Engineer: The target is the bacterial protein YjbR: MRVEQLRAYALSLPAATEEPHFQYSSFRVKGRIFATVTPDQKFAHIFVDDEQRDRAVALHPEVVEPLRWGRKVVGVRVALAKARVGFVQELVRSAWARKAPKSLSGSNRPAG

The starting nanobody, numbered sequentially, is: QGQLVESGGGLVQPGGSLRLSCADAGDIYNLIYMAWYRQAPGKERELVARIYVNGNTNYADFVKGRFTISRDNAKSTLYLQMNSLKPEDTAMYYCARAEFVEPDSPTLYWGQGTRVTVSA

Backbone model:
Amino acid sequence: MRVEQLRAYALSLPAATEEPHFQYSSFRVKGRIFATVTPDQKFAHIFVDDEQRDRAVALHPEVVEPLRWGRKVVGVRVALAKARVGFVQELVRSAWARKAPKSLSGSNRPAG
Amino acid sequence: QGQLVESGGGLVQPGGSLRLSCADAGDIYNLIYMAWYRQAPGKERELVARIYVNGNTNYADFVKGRFTISRDNAKSTLYLQMNSLKPEDTAMYYCARAEFVEPDSPTLYWGQGTRVTVSA
Repeated sequence: MRVEQLRAYALSLPAATEEPHFQYSSFRVKGRIFATVTPDQKFAHIFVDDEQRDRAVALHPEVVEPLRWGRKVVGVRVALAKARVGFVQELVRSAWARKAPKSLSGSNRPAG
Repeated sequence: QGQLVESGGGLVQPGGSLRLSCADAGDIYNLIYMAWYRQAPGKERELVARIYVNGNTNYADFVKGRFTISRDNAKSTLYLQMNSLKPEDTAMYYCARAEFVEPDSPTLYWGQGTRVTVSA
């Protein structure tokens, strides 16, 4: 997958924007980051939840690894050159949905 | 662990050289930059040099080409090569690591420092 394809898909999501974040590129929804591209443009950091991370790593361990920030695991690190477009798009959409306001993601009120 | 350990300070004559080292046990994946700061007695801590994860560097104006910052990613070690040292370079030198704690939130961590004294 090319960075340009990732950029196009991420920006197609409702209210998504791109802006610099230090030496990274960041994709945001209402100011909250859901994905970044590393400065060398070879990897995407995609901030999915633990279940989505574990599934992605188990299915494609040669492409995806846990994104570790100290003792925290905050998402996945994806080798873009090795990754299929559809696989990355699914991760990006999941991360966007996790960060987006419920009104944008189509989530209903939590059941009482 | 995310702790920084400096070494290589000491007493040196004007015009001399020192090489500071900083061992960094933190993850490279949340790294934004590493830097050297210094603090002379009675003065504020000031940036000396910074190196970003992509290799880009910034130097304070007072460095004037005398110091070189570098990082060995394989050894997770930051260096400051200091040449043509002057008495005004006398200070406590601190290694610093800027990293993400959350995607939007950078944090700056400091080492304990290593003392550099430049004296005739």

Analyst: All structures and binding outcomes here are computed predictions, not assay measurements.

Engineer: The first round makes Y29R and F100V in the binder. Tyr29 lies against target Leu67 and Arg77, its backbone hydrogen-bonded to Trp69, while Phe100 nestles among target His21, Phe22, Tyr24 and Trp69. What happens?

Analyst: A large predicted loss, with no reliable binding pose. Removing two aromatic rings probably strips away packing, though their effects can't be separated.

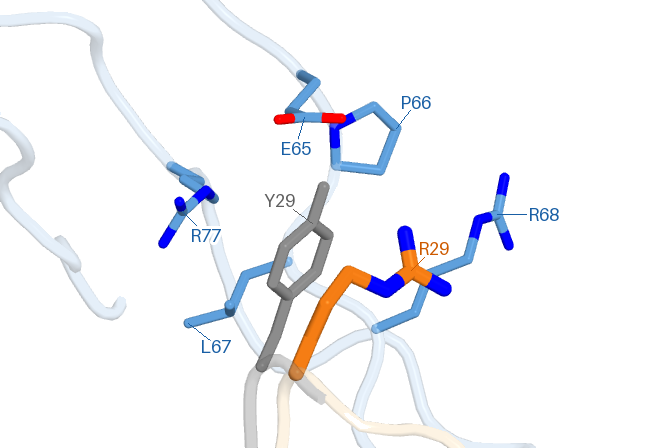
Y29R overlaid on the earlier pose near target Leu67 and Arg77, with the old side chain gray, the new orange and target residues blue. Only one of the repeated predictions is pictured each time, with dashes for its possible hydrogen bonds; some don't hold up in repeat predictions, and the text doesn't count them.

Engineer: What about N56G with P103A? Asn56 grazes target Gln23. Pro103 rests on target Ile33, Phe47 and Trp69, with a backbone hydrogen bond to His21.

Analyst: The predicted loss is large, and the binder's placement is uncertain. Proline's ring may both fill that hydrophobic patch and brace CDR3, but the glycine could also contribute.

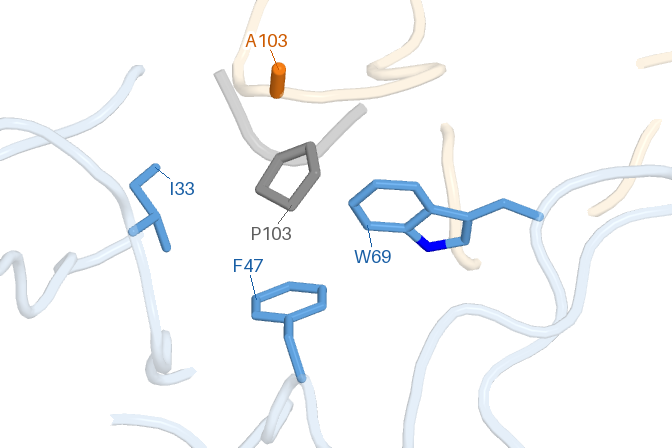
P103A overlaid on the earlier pose, beside target Ile33, Phe47 and Trp69.

Engineer: And D104Q? Asp104 forms a salt bridge with target Arg28 and touches Ile33.

Analyst: Predicted binding is essentially unchanged, so the starting design remains the baseline. Glutamine still touches Ile33 and hydrogen-bonds to the target backbone at Gly31 and Ile33, perhaps offsetting the missing salt bridge.

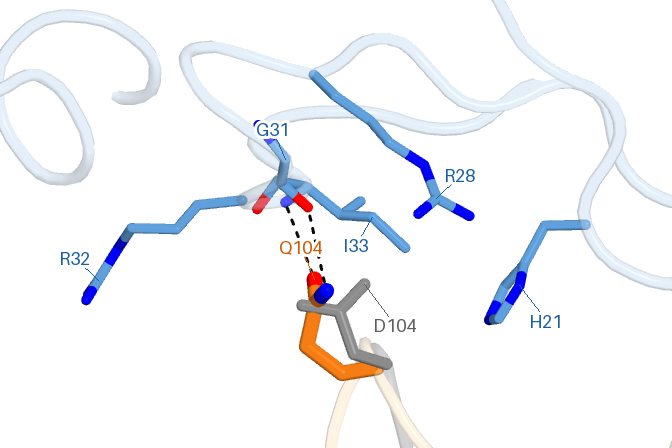
D104Q with target Arg28, Gly31 and Ile33.

Engineer: N56D and F100M change the light contact with target Gln23 and the ring in the target's aromatic cluster. How do they fare?

Analyst: They give a predicted loss and no dependable pose. Flexible methionine may match those rings less well than phenylalanine, although the added charge is another suspect.

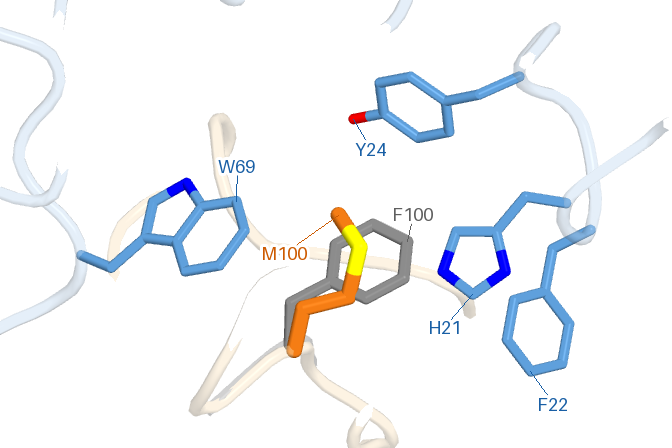
F100M among target His21, Phe22, Tyr24 and Trp69.

Engineer: Next come L31Y and E102F. Leu31 only brushes target Tyr24, and Glu102 target Trp69.

Analyst: A large loss is predicted. No trustworthy pose emerges to explain it, but two bulky rings may crowd the interface.

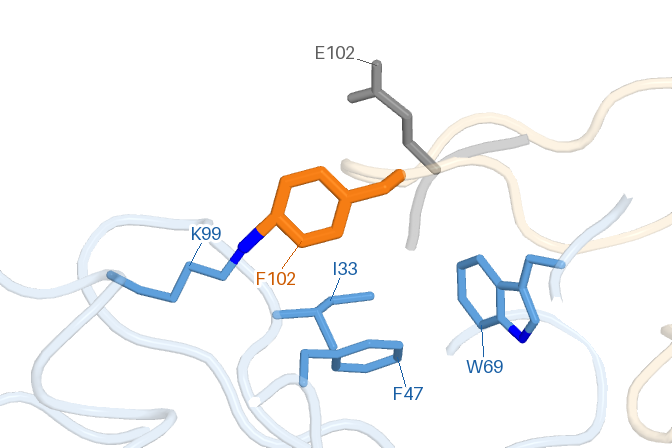
E102F near target Ile33, Phe47, Trp69 and Lys99.

Engineer: What of Y29N and D104K, replacing the tyrosine on target Leu67 and Arg77 and the aspartate paired with target Arg28?

Analyst: This round brings a large predicted loss and leaves the pose unresolved. Lysine might be repelled by Arg28, and asparagine offers less packing surface than tyrosine.

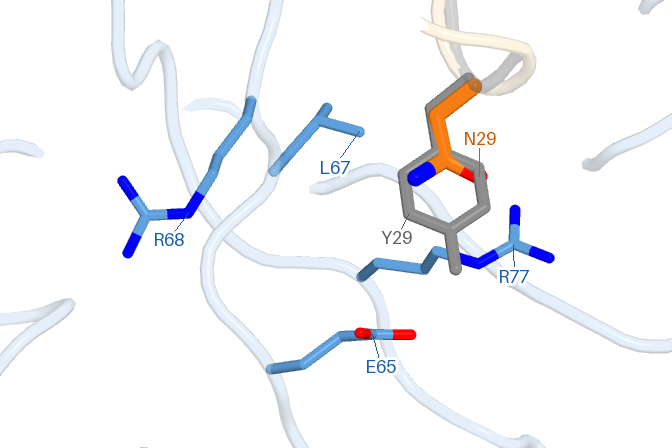
Y29N overlaid on the earlier pose, near target Leu67 and Arg77.

Engineer: How about D104N alone, again replacing the partner of target Arg28?

Analyst: It is a predicted gain and becomes the baseline. Asn104 touches target Ile33 and hydrogen-bonds to the backbone of Gly31 and Ile33, its amide supplying a donor that aspartate lacks. Glutamine makes the same contacts, so they alone don't explain the gain; the shorter side chain may be easier to hold in place.

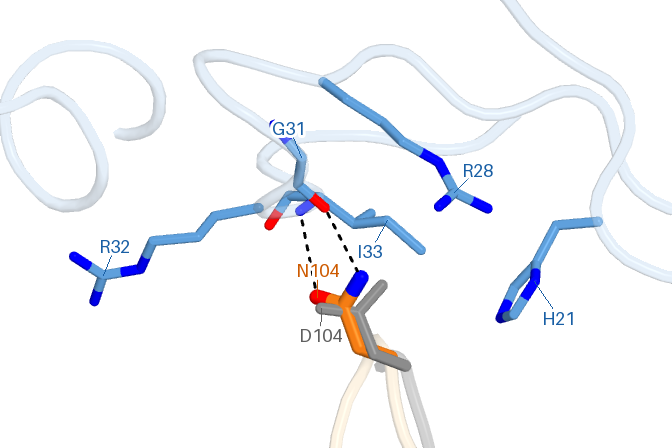
D104N with target Arg28, Gly31 and Ile33.

Engineer: Now F100I with P103W. Phe100 occupies the target's aromatic cluster, and Pro103 its Ile33, Phe47 and Trp69 patch.

Analyst: The pair suffers a large predicted loss, without a credible pose. Tryptophan may be too big for proline's place, and isoleucine cannot reproduce a flat ring.

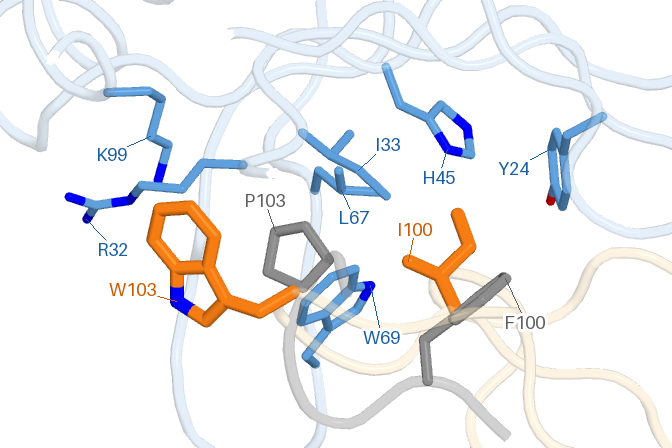
F100I and P103W near target Tyr24, Ile33, His45 and Trp69.

Engineer: In CDR2, what do Y52F and N54D do? Both old residues lean on target Gln23; Asn54 also hydrogen-bonds to it and touches target Pro39.

Analyst: They yield a predicted gain, and both carry forward. The packing persists while the hydrogen bond disappears, so the contacts offer no clear explanation, and neither substitution can be credited alone.

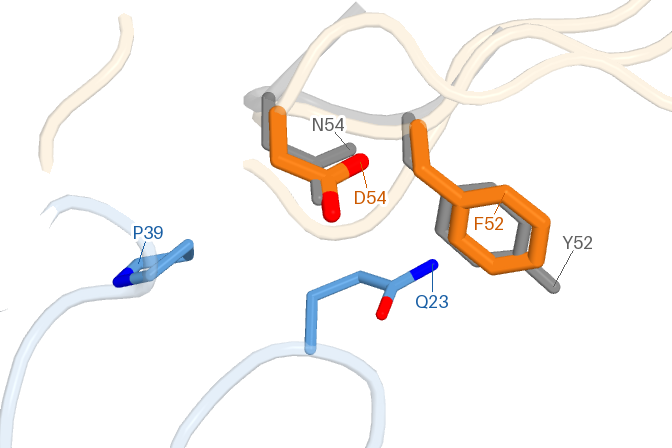
Y52F and N54D beside target Gln23 and Pro39.

Engineer: And D27S with I32Y in CDR1? Asp27 skims target Arg68, and Ile32 sits against target Phe22.

Analyst: The prediction is a large loss, with no settled pose. Tyrosine may not fit beside Phe22, though this round doesn't isolate it.

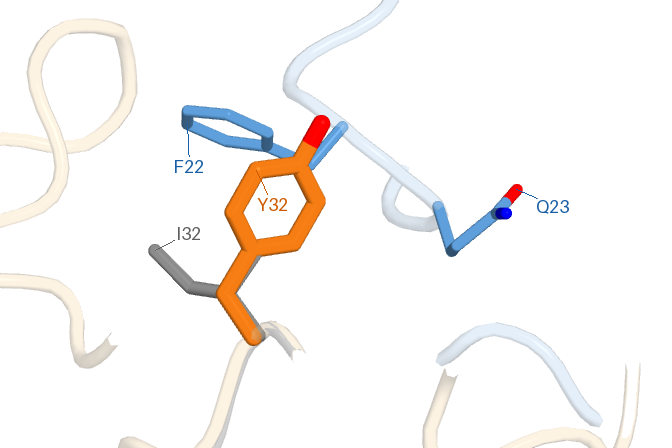
I32Y overlaid on the earlier pose, near target Phe22 and Gln23.

Engineer: Next are N30S and A98K. Asn30 touches target Trp69, while Ala98 has no consistent target contact.

Analyst: Both join the baseline with a predicted gain. Ser30 keeps the Trp69 contact, and Lys98 reaches target Phe22. Lysine's long hydrocarbon stem plausibly covers more of that ring, but serine may contribute too.

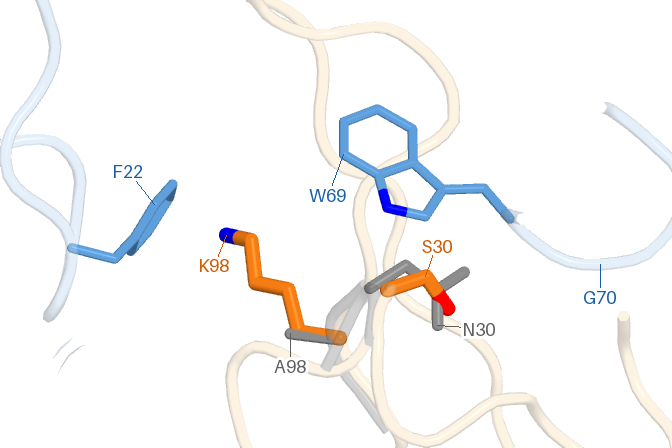
N30S and A98K with target Phe22, Trp69 and Gly70.

Engineer: What about F52H and D54M? Both positions contact target Gln23, and Asp54 also meets target Pro39.

Analyst: That is a predicted loss. His52 stays on Gln23, while Met54 leaves it and lies against target Pro39 and Asp40. Binder Asn56 gains a hydrogen bond to Gln23, but binder Val101 loses its backbone bond to target Lys72, suggesting an unhelpful shift across the interface.

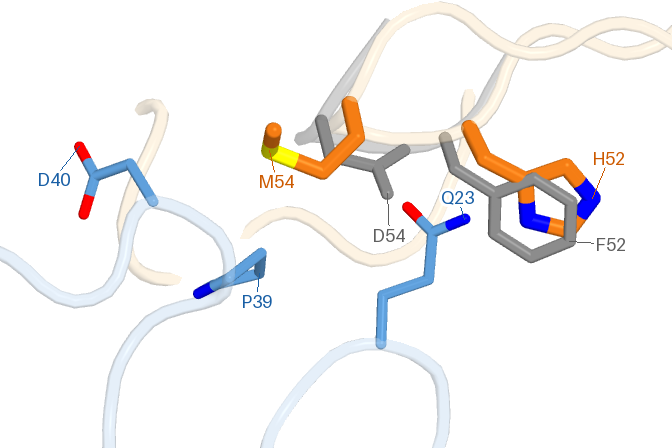
F52H and D54M near target Gln23, Pro39 and Asp40.

Engineer: And I32Y by itself, at the contact with target Phe22?

Analyst: Alone it produces a large predicted loss, with no reliable placement. The space beside Phe22 probably accommodates isoleucine but not a longer aromatic side chain.

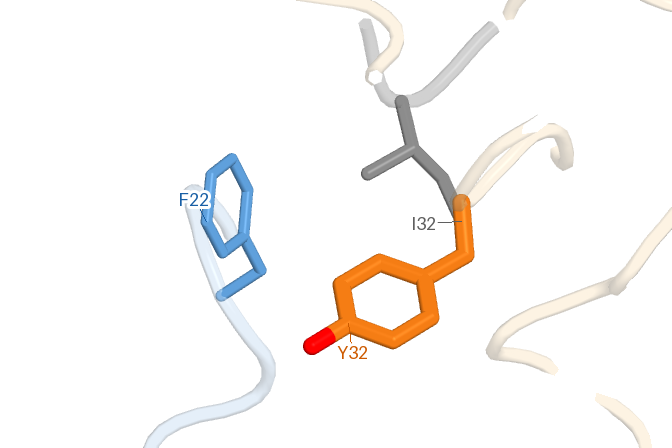
I32Y beside target Phe22.

Engineer: How do M34L and P106Q fare? Met34 makes no lasting target contact, and Pro106 rests on target Phe22.

Analyst: A gain is predicted, and both are kept. Gln106 still meets Phe22, Leu34 stays off the target, and binder Glu102 acquires a salt bridge with target Lys72. Either substitution might let CDR3 settle differently.

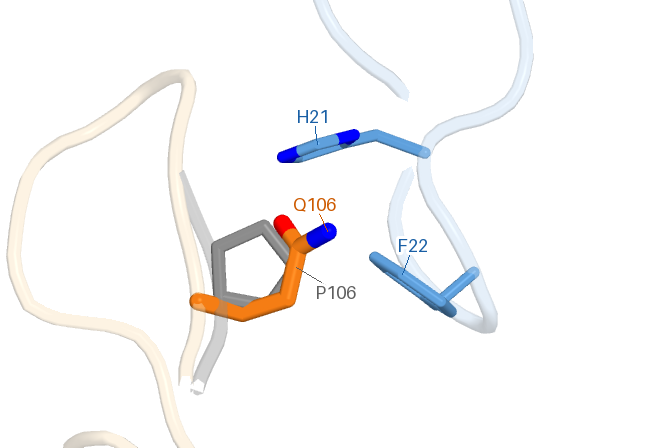
P106Q with target His21 and Phe22.

Engineer: What does F100V do alone, where the ring meets target His21, Phe22, Tyr24 and Trp69?

Analyst: It causes a large predicted loss, and no convincing pose remains. This isolates position 100, where valine is probably too short to span the cluster.

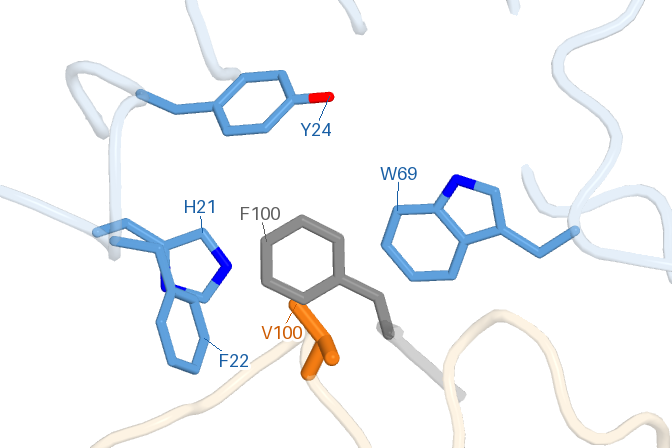
F100V among target His21, Phe22, Tyr24 and Trp69.

Engineer: Then F100Y with E102Y, changing that same ring and the salt bridge to target Lys72?

Analyst: The predicted loss is again large, and the pose is in doubt. Tyr102 lacks the charge for the bridge, and a hydroxyl at 100 may be hard to bury; either could be responsible.

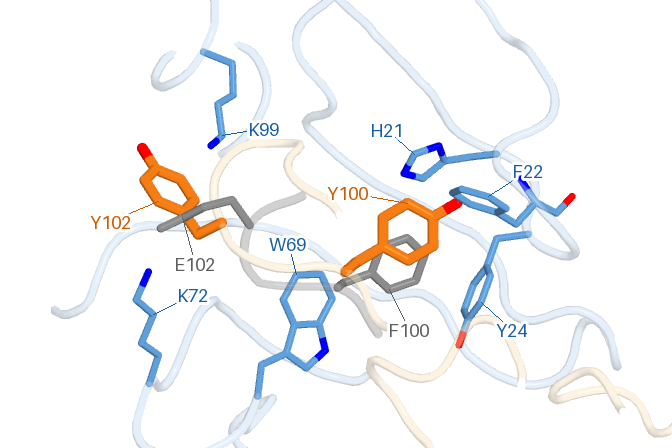
F100Y and E102Y overlaid on the earlier pose, near target Phe22, Tyr24, Trp69 and Lys72.

Engineer: D54N and N104D restore two starting residues. Asp54 touches target Gln23 and Pro39, and Asn104 bonds to the target backbone at Gly31 and Ile33.

Analyst: Together they give a large predicted loss. Asn54 retains only Gln23, Asp104 merely grazes target Gly31, Arg32 and Ile33, and binder Lys98 leaves target Phe22. Giving up the backbone bonds without recovering the Arg28 bridge likely matters, though position 54 may share the blame.

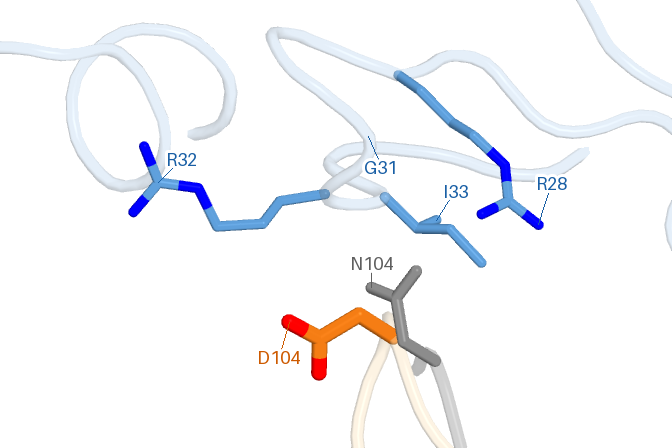
N104D near target Arg28, Gly31, Arg32 and Ile33.

Engineer: What about V53P and V101M? Val53 lies on target Tyr24 and Pro39, and Val101 lightly contacts target Trp69 and Lys72.

Analyst: They incur a large predicted loss, with no dependable pose. Proline could distort CDR2, or the longer methionine could disturb CDR3.

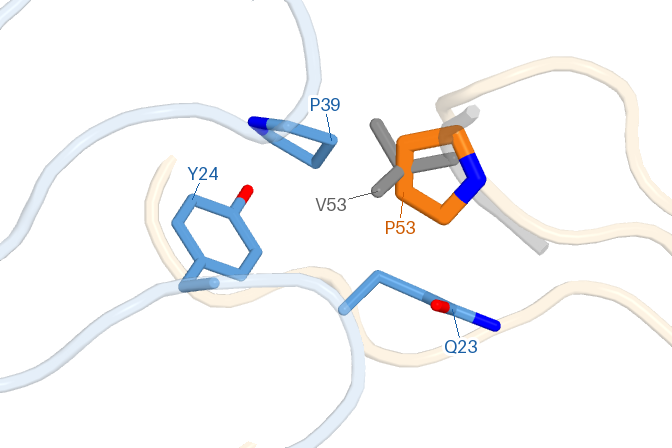
V53P overlaid on the earlier pose, near target Gln23, Tyr24 and Pro39.

Engineer: And F100M with P103E, at two residues that both contact target His21 and Trp69?

Analyst: A large loss is predicted, and the binder has no clear placement. Glutamate would put a charge against a hydrophobic patch, probably compounding the removal of the phenyl ring.

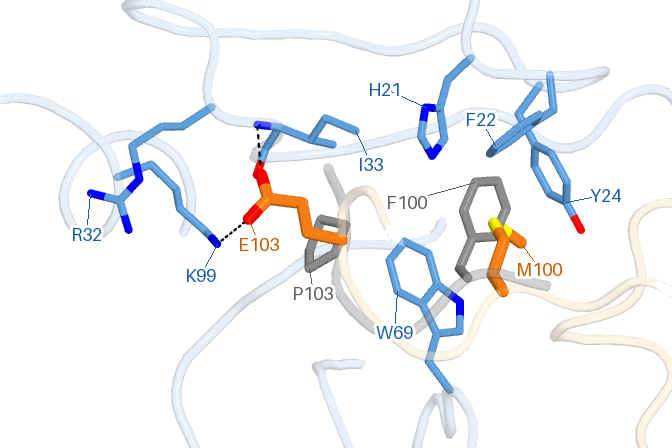
F100M and P103E near target His21, Phe22, Ile33 and Trp69.

Engineer: Which design is best overall?

Analyst: The one carrying N30S, M34L, Y52F, N54D, A98K, D104N and P106Q, a large predicted gain over the start with a confidently modelled interface: QGQLVESGGGLVQPGGSLRLSCADAGDIYSLIYLAWYRQAPGKERELVARIFVDGNTNYADFVKGRFTISRDNAKSTLYLQMNSLKPEDTAMYYCARKEFVEPNSQTLYWGQGTRVTVSA

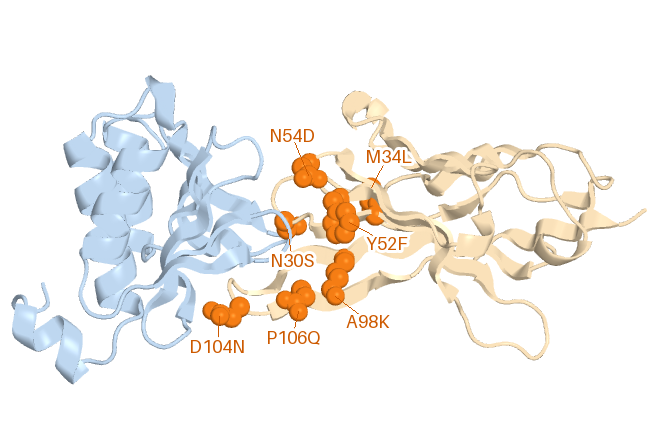
The final complex, with the target pale blue, the binder pale orange and side chains that differ from the start as orange spheres.

Engineer: So what does this target want from a binder?

Analyst: The predictions favor a closely fitted hydrophobic center: binder Phe100 among target His21, Phe22, Tyr24 and Trp69, a compact Ile32 against target Phe22, and Pro103 on target Ile33, Phe47 and Trp69. At binder position 104, they prefer a short neutral amide that bonds to the target backbone. Single substitutions support the choices at 32, 100 and 104, whereas the case for Pro103 rests on pairs.

With the same caution about pairs, they favor binder Lys98 and Gln106 around target Phe22, an acidic Glu102 facing target Lys72, Tyr29 and Ser30 by target Trp69, and Phe52, Val53 and Asp54 along target Gln23, Tyr24 and Pro39. They argue most clearly against shrinking binder Phe100 to valine or enlarging Ile32 to tyrosine, and more tentatively against aromatic rings at 102, replacing Pro103, or putting a charge at 104.